# Side-chain swaps in a nanobody against a copper-exporting ATPase

The target, from Bacteroidota copper-exporting P-type ATPase A: MKIKYLISIITLLTLSCTLQAQQSEIQDKKNKSETIIIQTNGHCETCKNKIENELAFEKGIKDVVYDLSTSKVKVVYNPKKTNPDQIRRFIAKLGYDADDIKANNNHQTECKKNK

The starting nanobody: EVQLLESGGGLVQAGDSLRLSCAASGRTYSILAMGWFRQAPGKEREFVAAINGFTDSTYYADSVKGRFTISRDNAKNTVYLQMNSLKPEDTAIYYCAAGVGTPEVDPLNIGDYNYWGQGTQVTVSS

Co-folded model of the target and the binder:
Amino acid sequence: MKIKYLISIITLLTLSCTLQAQQSEIQDKKNKSETIIIQTNGHCETCKNKIENELAFEKGIKDVVYDLSTSKVKVVYNPKKTNPDQIRRFIAKLGYDADDIKANNNHQTECKKNK
Amino acid sequence: EVQLLESGGGLVQAGDSLRLSCAASGRTYSILAMGWFRQAPGKEREFVAAINGFTDSTYYADSVKGRFTISRDNAKNTVYLQMNSLKPEDTAIYYCAAGVGTPEVDPLNIGDYNYWGQGTQVTVSS
């Protein structure tokens, strides 16, 4: 009983591990993801929500997390579909500085109009 | 691809201060954490201090809390380790490390750091 159960578990684990490793390797070669951290100047929840929601649907973007305390955004992306410069330019188009790229518009009215 | 270059090591006396620098180059925008580790002769490499590149949170080994300060200059892609009140037991090779490419990096976990500098020697004499 114990040996039969161990052989069955080992067979399932090796098959699953082999398939997952093979799929992961193929996925890494075709859809490898990279991560970038971009400094912005958004300081409020509206800024966070706008950046996260708008950037999440851009071509090649896999995940977006904005940290209000640092005003940084962490972006996971597919480098075959987009690149850091394109991501920064998109954030600038939304009205926020993105590292060295200055905002196209002034976003400060969205945050400071709290009355 | 990231390259790390340490500087600032040397020979000092107990009670002195040193400031280590680690300049990062290459794909620095992908760095999720930077840290300092140290290795004394015959010992395993141990965690000293780290900074999370996203949150800017800092972390310290208990043996250095209150004496060492990690900081980062994003404009120069440089991390510093200010070491005050140095003791002979701080003698080691100090390594700068960077965690790149994983969705989540634990700044305390040596296994999450995949880029390393060459090390700089710090020697604290009695």

The site centred on target strand residues E34–I37, V65–D67 and K72–K74, with T70 in a loop and P84 in a helix. Nanobody CDR1 met the first stretch, CDR2 the other two, and CDR3 reached K74. Numbering is sequential along each chain.

Every structure and binding outcome here comes from computational prediction, not measurement. Each variant was built from and compared with the reference, the best design up to that point.

## 1. S30N and F54I

In CDR1, S30 hydrogen-bonded to the backbone of target T35. In CDR2, F54 lay against target I37, V65–D67 and K72–K74, with a backbone hydrogen bond to T70. The predicted status of this variant was affinity greatly diminished versus the reference. No reliable complex emerged. Branched isoleucine may have covered less surface than the flat ring, although S30N could have contributed.

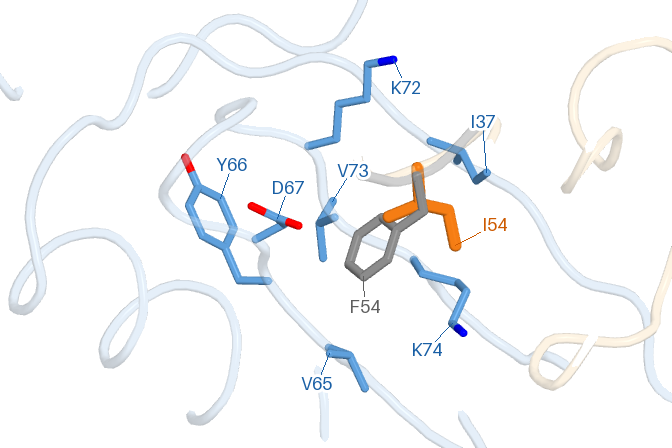
F54I overlaid on the earlier pose near I37, Y66 and K74, with the old side chain gray, the new one orange and target residues blue. These views use one predicted model apiece and draw its polar contacts as dashes; the text follows the consensus of the predictions, so the two can differ.

## 2. R27K, Y29E, S30Q and G53S

Nanobody R27 formed a salt bridge with target E34, Y29 packed against I36 and P84, S30 bonded to T35, and G53 made a backbone hydrogen bond to K72. These swaps, compared with the reference, were predicted to enhance affinity, and all were carried forward.

K27 held no lasting contact, but the longer Q30 hydrogen-bonded to target E34. E29 lost P84 while retaining I36 and the position's backbone pairing with I37, and S53 kept the K72 bond. No single swap could be credited.

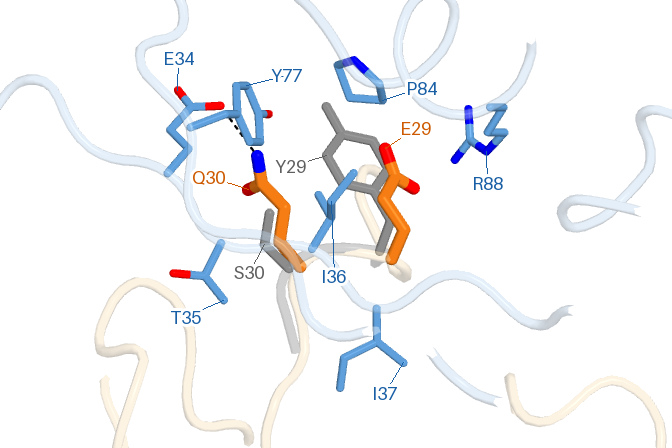
Y29E and S30Q beside target E34, T35, I36 and P84.

## 3. E29L, Q30L, F54Y and T55R

Nanobody E29 and Q30 engaged target I36, I37 and E34, F54 covered its broad patch, and T55 grazed D67, S69 and T70. The variant was expected to bind far less strongly. It had no dependable pose. Leucine could not have supplied glutamine's hydrogen bond, and tyrosine and arginine may have crowded CDR2.

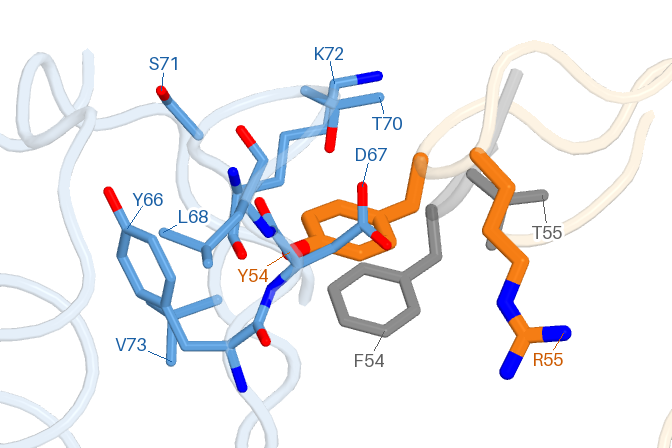
F54Y and T55R overlaid on the earlier pose near target D67, T70 and K72.

## 4. S53N, F54Y, D56L and P103L

Beside F54, nanobody S53 bonded to target K72, while D56 formed a salt bridge with that lysine and packed against T70. In CDR3, P103 contacted target K74 and V76. Predicted affinity was sharply diminished versus the reference. The binding geometry was unresolved, but losing the aspartate's charge and adding a hydroxyl to the closely packed ring were plausible causes.

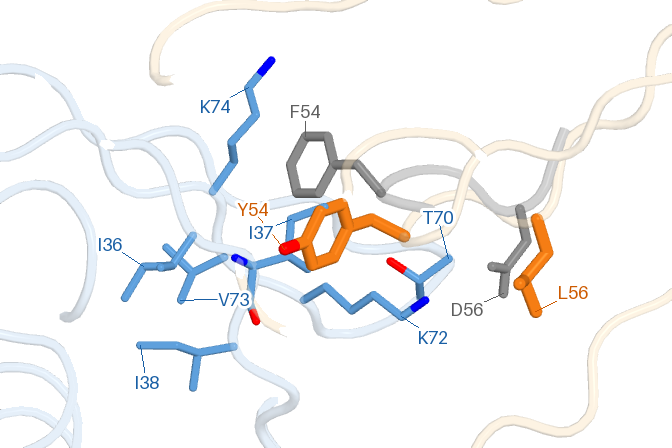
F54Y and D56L overlaid on the earlier pose near target I37, T70 and K72.

## 5. S53G and F54L

Nanobody S53 supplied a backbone bond to target K72, and F54 spanned the neighbouring strands. The pair was predicted to reduce affinity severely compared with the reference. No convincing pose was found. Because glycine had made the same bond in the starting design, the smaller, nonaromatic leucine was the likelier cause.

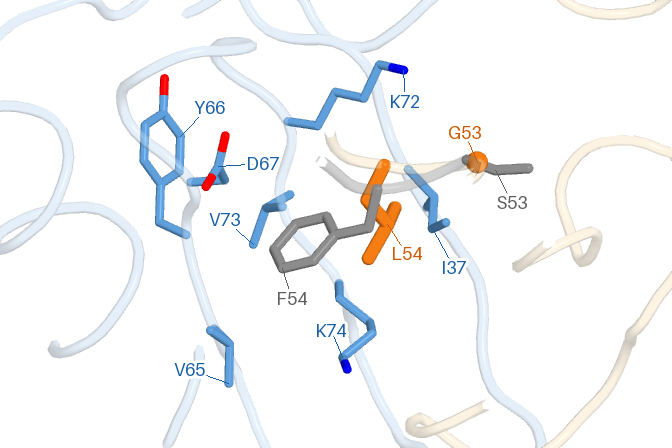
F54L and S53G overlaid on the earlier pose near target I37, Y66 and K72.

## 6. K27R and P103F

Nanobody K27 lacked a stable partner, while P103 made a backbone bond to target K74 and packed against V76. This variant was predicted to bind more strongly, and it became the reference.

R27 regained the E34 salt bridge and hydrogen-bonded to target Y77, plausibly because its guanidinium group offered more reach and more donors than lysine. F103 only brushed T35 and K74, but neighbouring T102 gained a backbone bond to T35. Either swap could have helped.

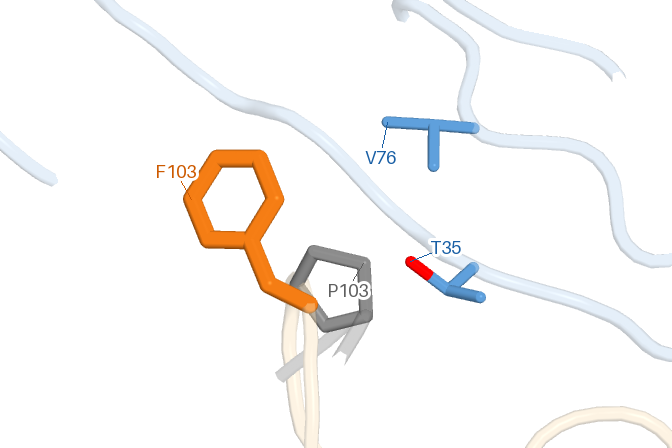
P103F near target T35 and V76.

## 7. N52D

N52, in CDR2, had no persistent contact with the target. The status of N52D was predicted affinity improved over the reference, and the swap was kept. D52 had no persistent contact either, so contacts did not explain the gain. It may have influenced loop shape or complemented the site's lysines from a distance.

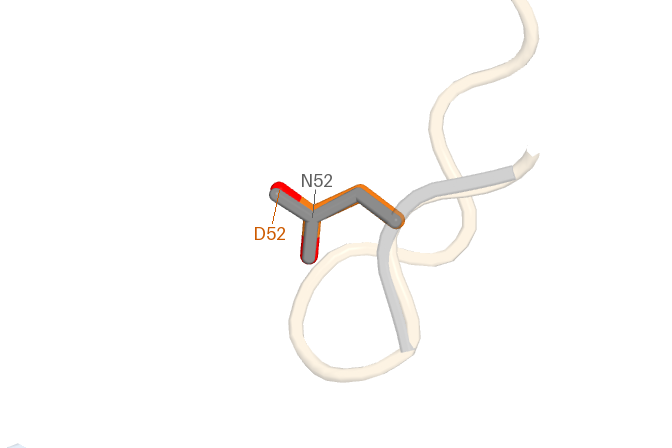
N52D, with no target residue close enough to be drawn.

## 8. E29Y, Q30S, S53G and F54L

Nanobody E29 and Q30 held the target's E34–I37 strand, S53 bonded to K72, and F54 occupied the adjoining patch. Against the reference, these swaps were predicted to reduce affinity greatly.

The first three restored starting residues and their contacts. L54 kept D67, T70 and K72–K74 but lost I37, V65 and Y66, suggesting that leucine covered only part of the ring's footprint. Elsewhere, R27 lost Y77, T55 packed against D67, and F103 bonded to K74. The reversions may also have given up earlier gains.

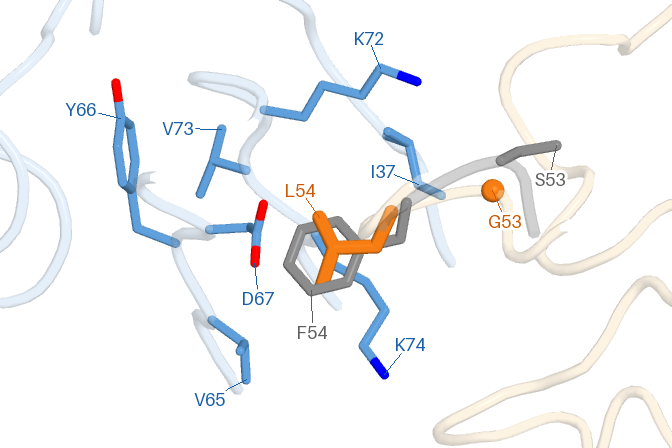
F54L and S53G beside target I37, V65, Y66 and K72.

## 9. L32A and T55S

L32, in CDR1, packed against target T35 and I37, whereas T55 skimmed D67, S69 and T70. The variant was expected to bind much less strongly. It could not be placed reliably on the target. Trimming leucine to a methyl group seemed the greater loss, although the swaps were not separated.

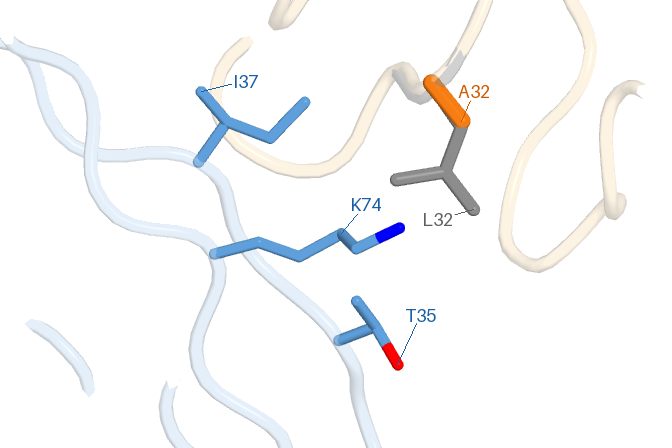
L32A overlaid on the earlier pose near target T35, I37 and K74.

## 10. L32E and T102V

Nanobody L32 rested on target T35 and I37, and T102 lay lightly against T35. Modelled affinity was heavily diminished versus the reference. The pose was uncertain. Burying a carboxylate against isoleucine would probably have been costly, and valine also removed threonine's hydroxyl.

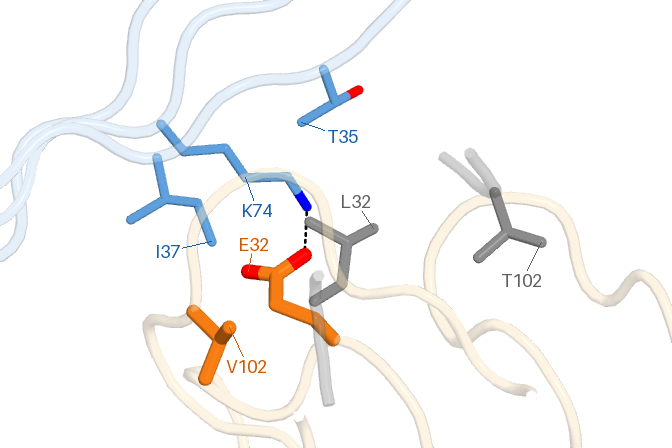
L32E and T102V near target T35, I37 and K74.

## 11. R27N and E29D

Nanobody R27 engaged target E34 and Y77, while E29 contacted I36 and I37. The two swaps were predicted to reduce affinity substantially. D29 kept both contacts and added a salt bridge to target R88, but N27 found no partner and L32 lost T35. The new ion pair apparently did not make up for these losses.

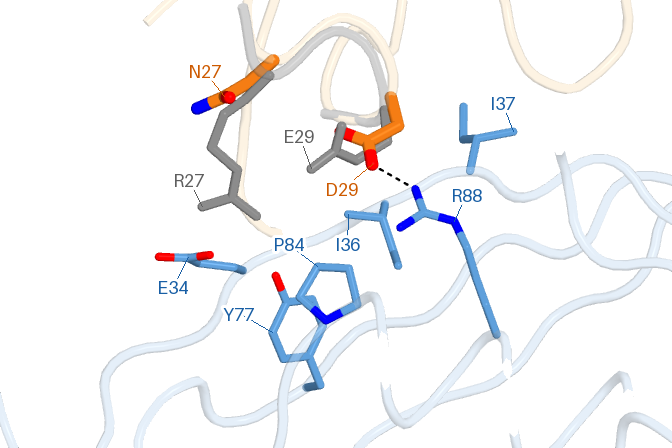
E29D and R27N near target E34, I36, Y77 and R88.

## 12. R27G and F103Y

Nanobody R27 linked target E34 and Y77, and F103 made only glancing contact with K74. This variant was predicted to bind less strongly than the reference. G27 lost both interactions, while Y103 packed against target V76. That packing may have offset part of the loss, though it was not tested alone.

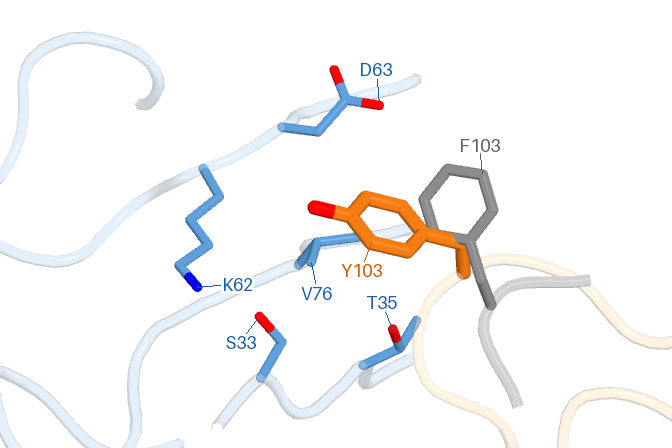
F103Y near target T35, D63 and V76.

## 13. T55H

Nanobody T55 sat at the fringe of target D67, S69 and T70. The status of T55H was predicted affinity diminished versus the reference. H55 packed against D67 and hydrogen-bonded to it, so the added contacts did not account for the decline. Stripping water from the aspartate may have cost more than the bond returned.

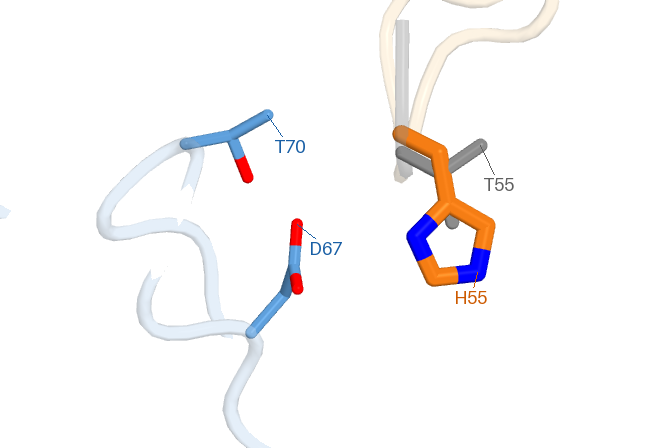
T55H beside target D67 and T70.

## 14. Q30E, L32I, S53N and D56L

Nanobody Q30 bonded to target E34, L32 packed against T35 and I37, and S53 and D56 both engaged K72. These swaps were predicted to reduce affinity markedly.

I32 and N53 preserved their contacts, but E30 placed a negative charge beside E34, and L56 kept T70 without the salt bridge. R27 lost Y77, while CDR3 gained contacts with E34 and T35. The two charge changes offered the simplest explanation.

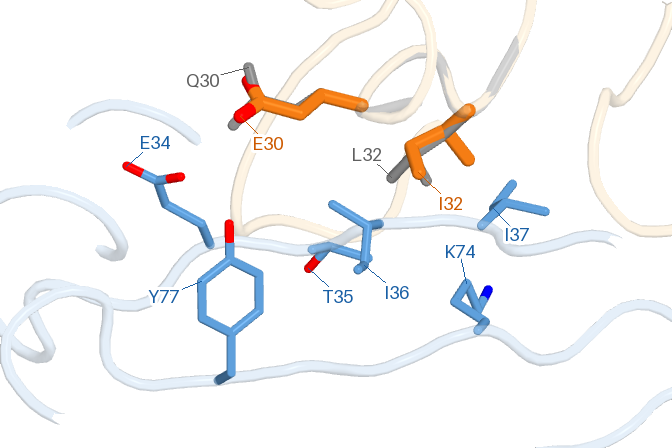
L32I and Q30E near target E34, T35 and I37, with the old nanobody overlaid on the new pose.

## 15. R27Y

Nanobody R27 paired with target E34 and hydrogen-bonded to Y77. The R27Y variant was expected to bind far less strongly. Y27 made no stable contact, and CDR1 shifted: Q30 left E34 for I36 and I37, which E29 relinquished. This isolated swap suggested that arginine helped hold the loop in register.

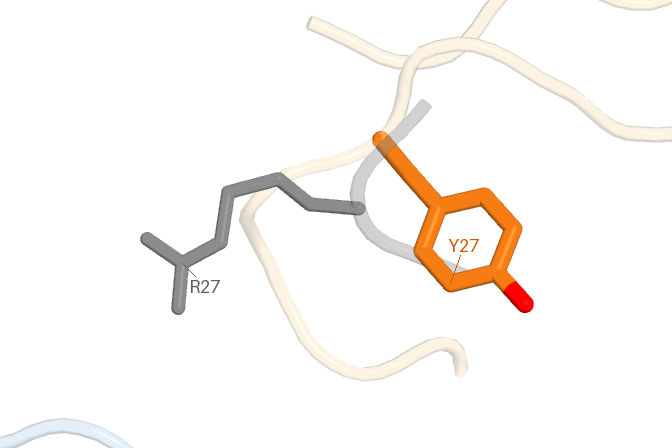
R27Y with the old nanobody overlaid on the new pose and no target residue close enough to be drawn.

## The final design and what the target favors

Variant 7 was the best overall: EVQLLESGGGLVQAGDSLRLSCAASGRTEQILAMGWFRQAPGKEREFVAAIDSFTDSTYYADSVKGRFTISRDNAKNTVYLQMNSLKPEDTAIYYCAAGVGTFEVDPLNIGDYNYWGQGTQVTVSS

It carried Y29E, S30Q, N52D, G53S and P103F, and was predicted to bind far more strongly than the starting nanobody. Its interface was modelled with confidence, although framework R72 lay near the like-charged target K72.

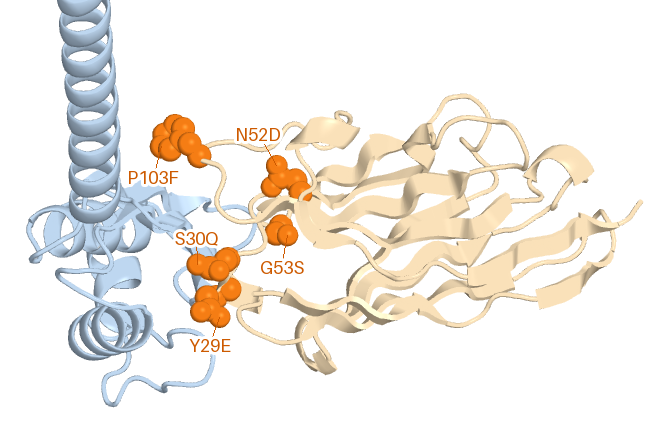
The final complex, with the target pale blue, the nanobody pale orange and side chains differing from the start as orange spheres.

The predictions favored a hydrophobic centre flanked by matched polar groups. The centre comprised nanobody F54, spanning the target strands, and L32, against T35 and I37. Every variant replacing either fared far worse, though always alongside other swaps.

On one flank, target E34 was best served by arginine at nanobody position 27 and neutral glutamine at 30, with E29 pairing with the I37 backbone. On the other, target K72 suited D56 and a backbone bond from position 53. Aspartate at 52 helped without direct contact, while the role of F103 remained uncertain.

The predictions argued against shrinking or hydroxylating the ring at 54, putting a small or charged residue at 32, placing an acid beside target E34, introducing histidine at 55, or giving up the charges at 27 and 56.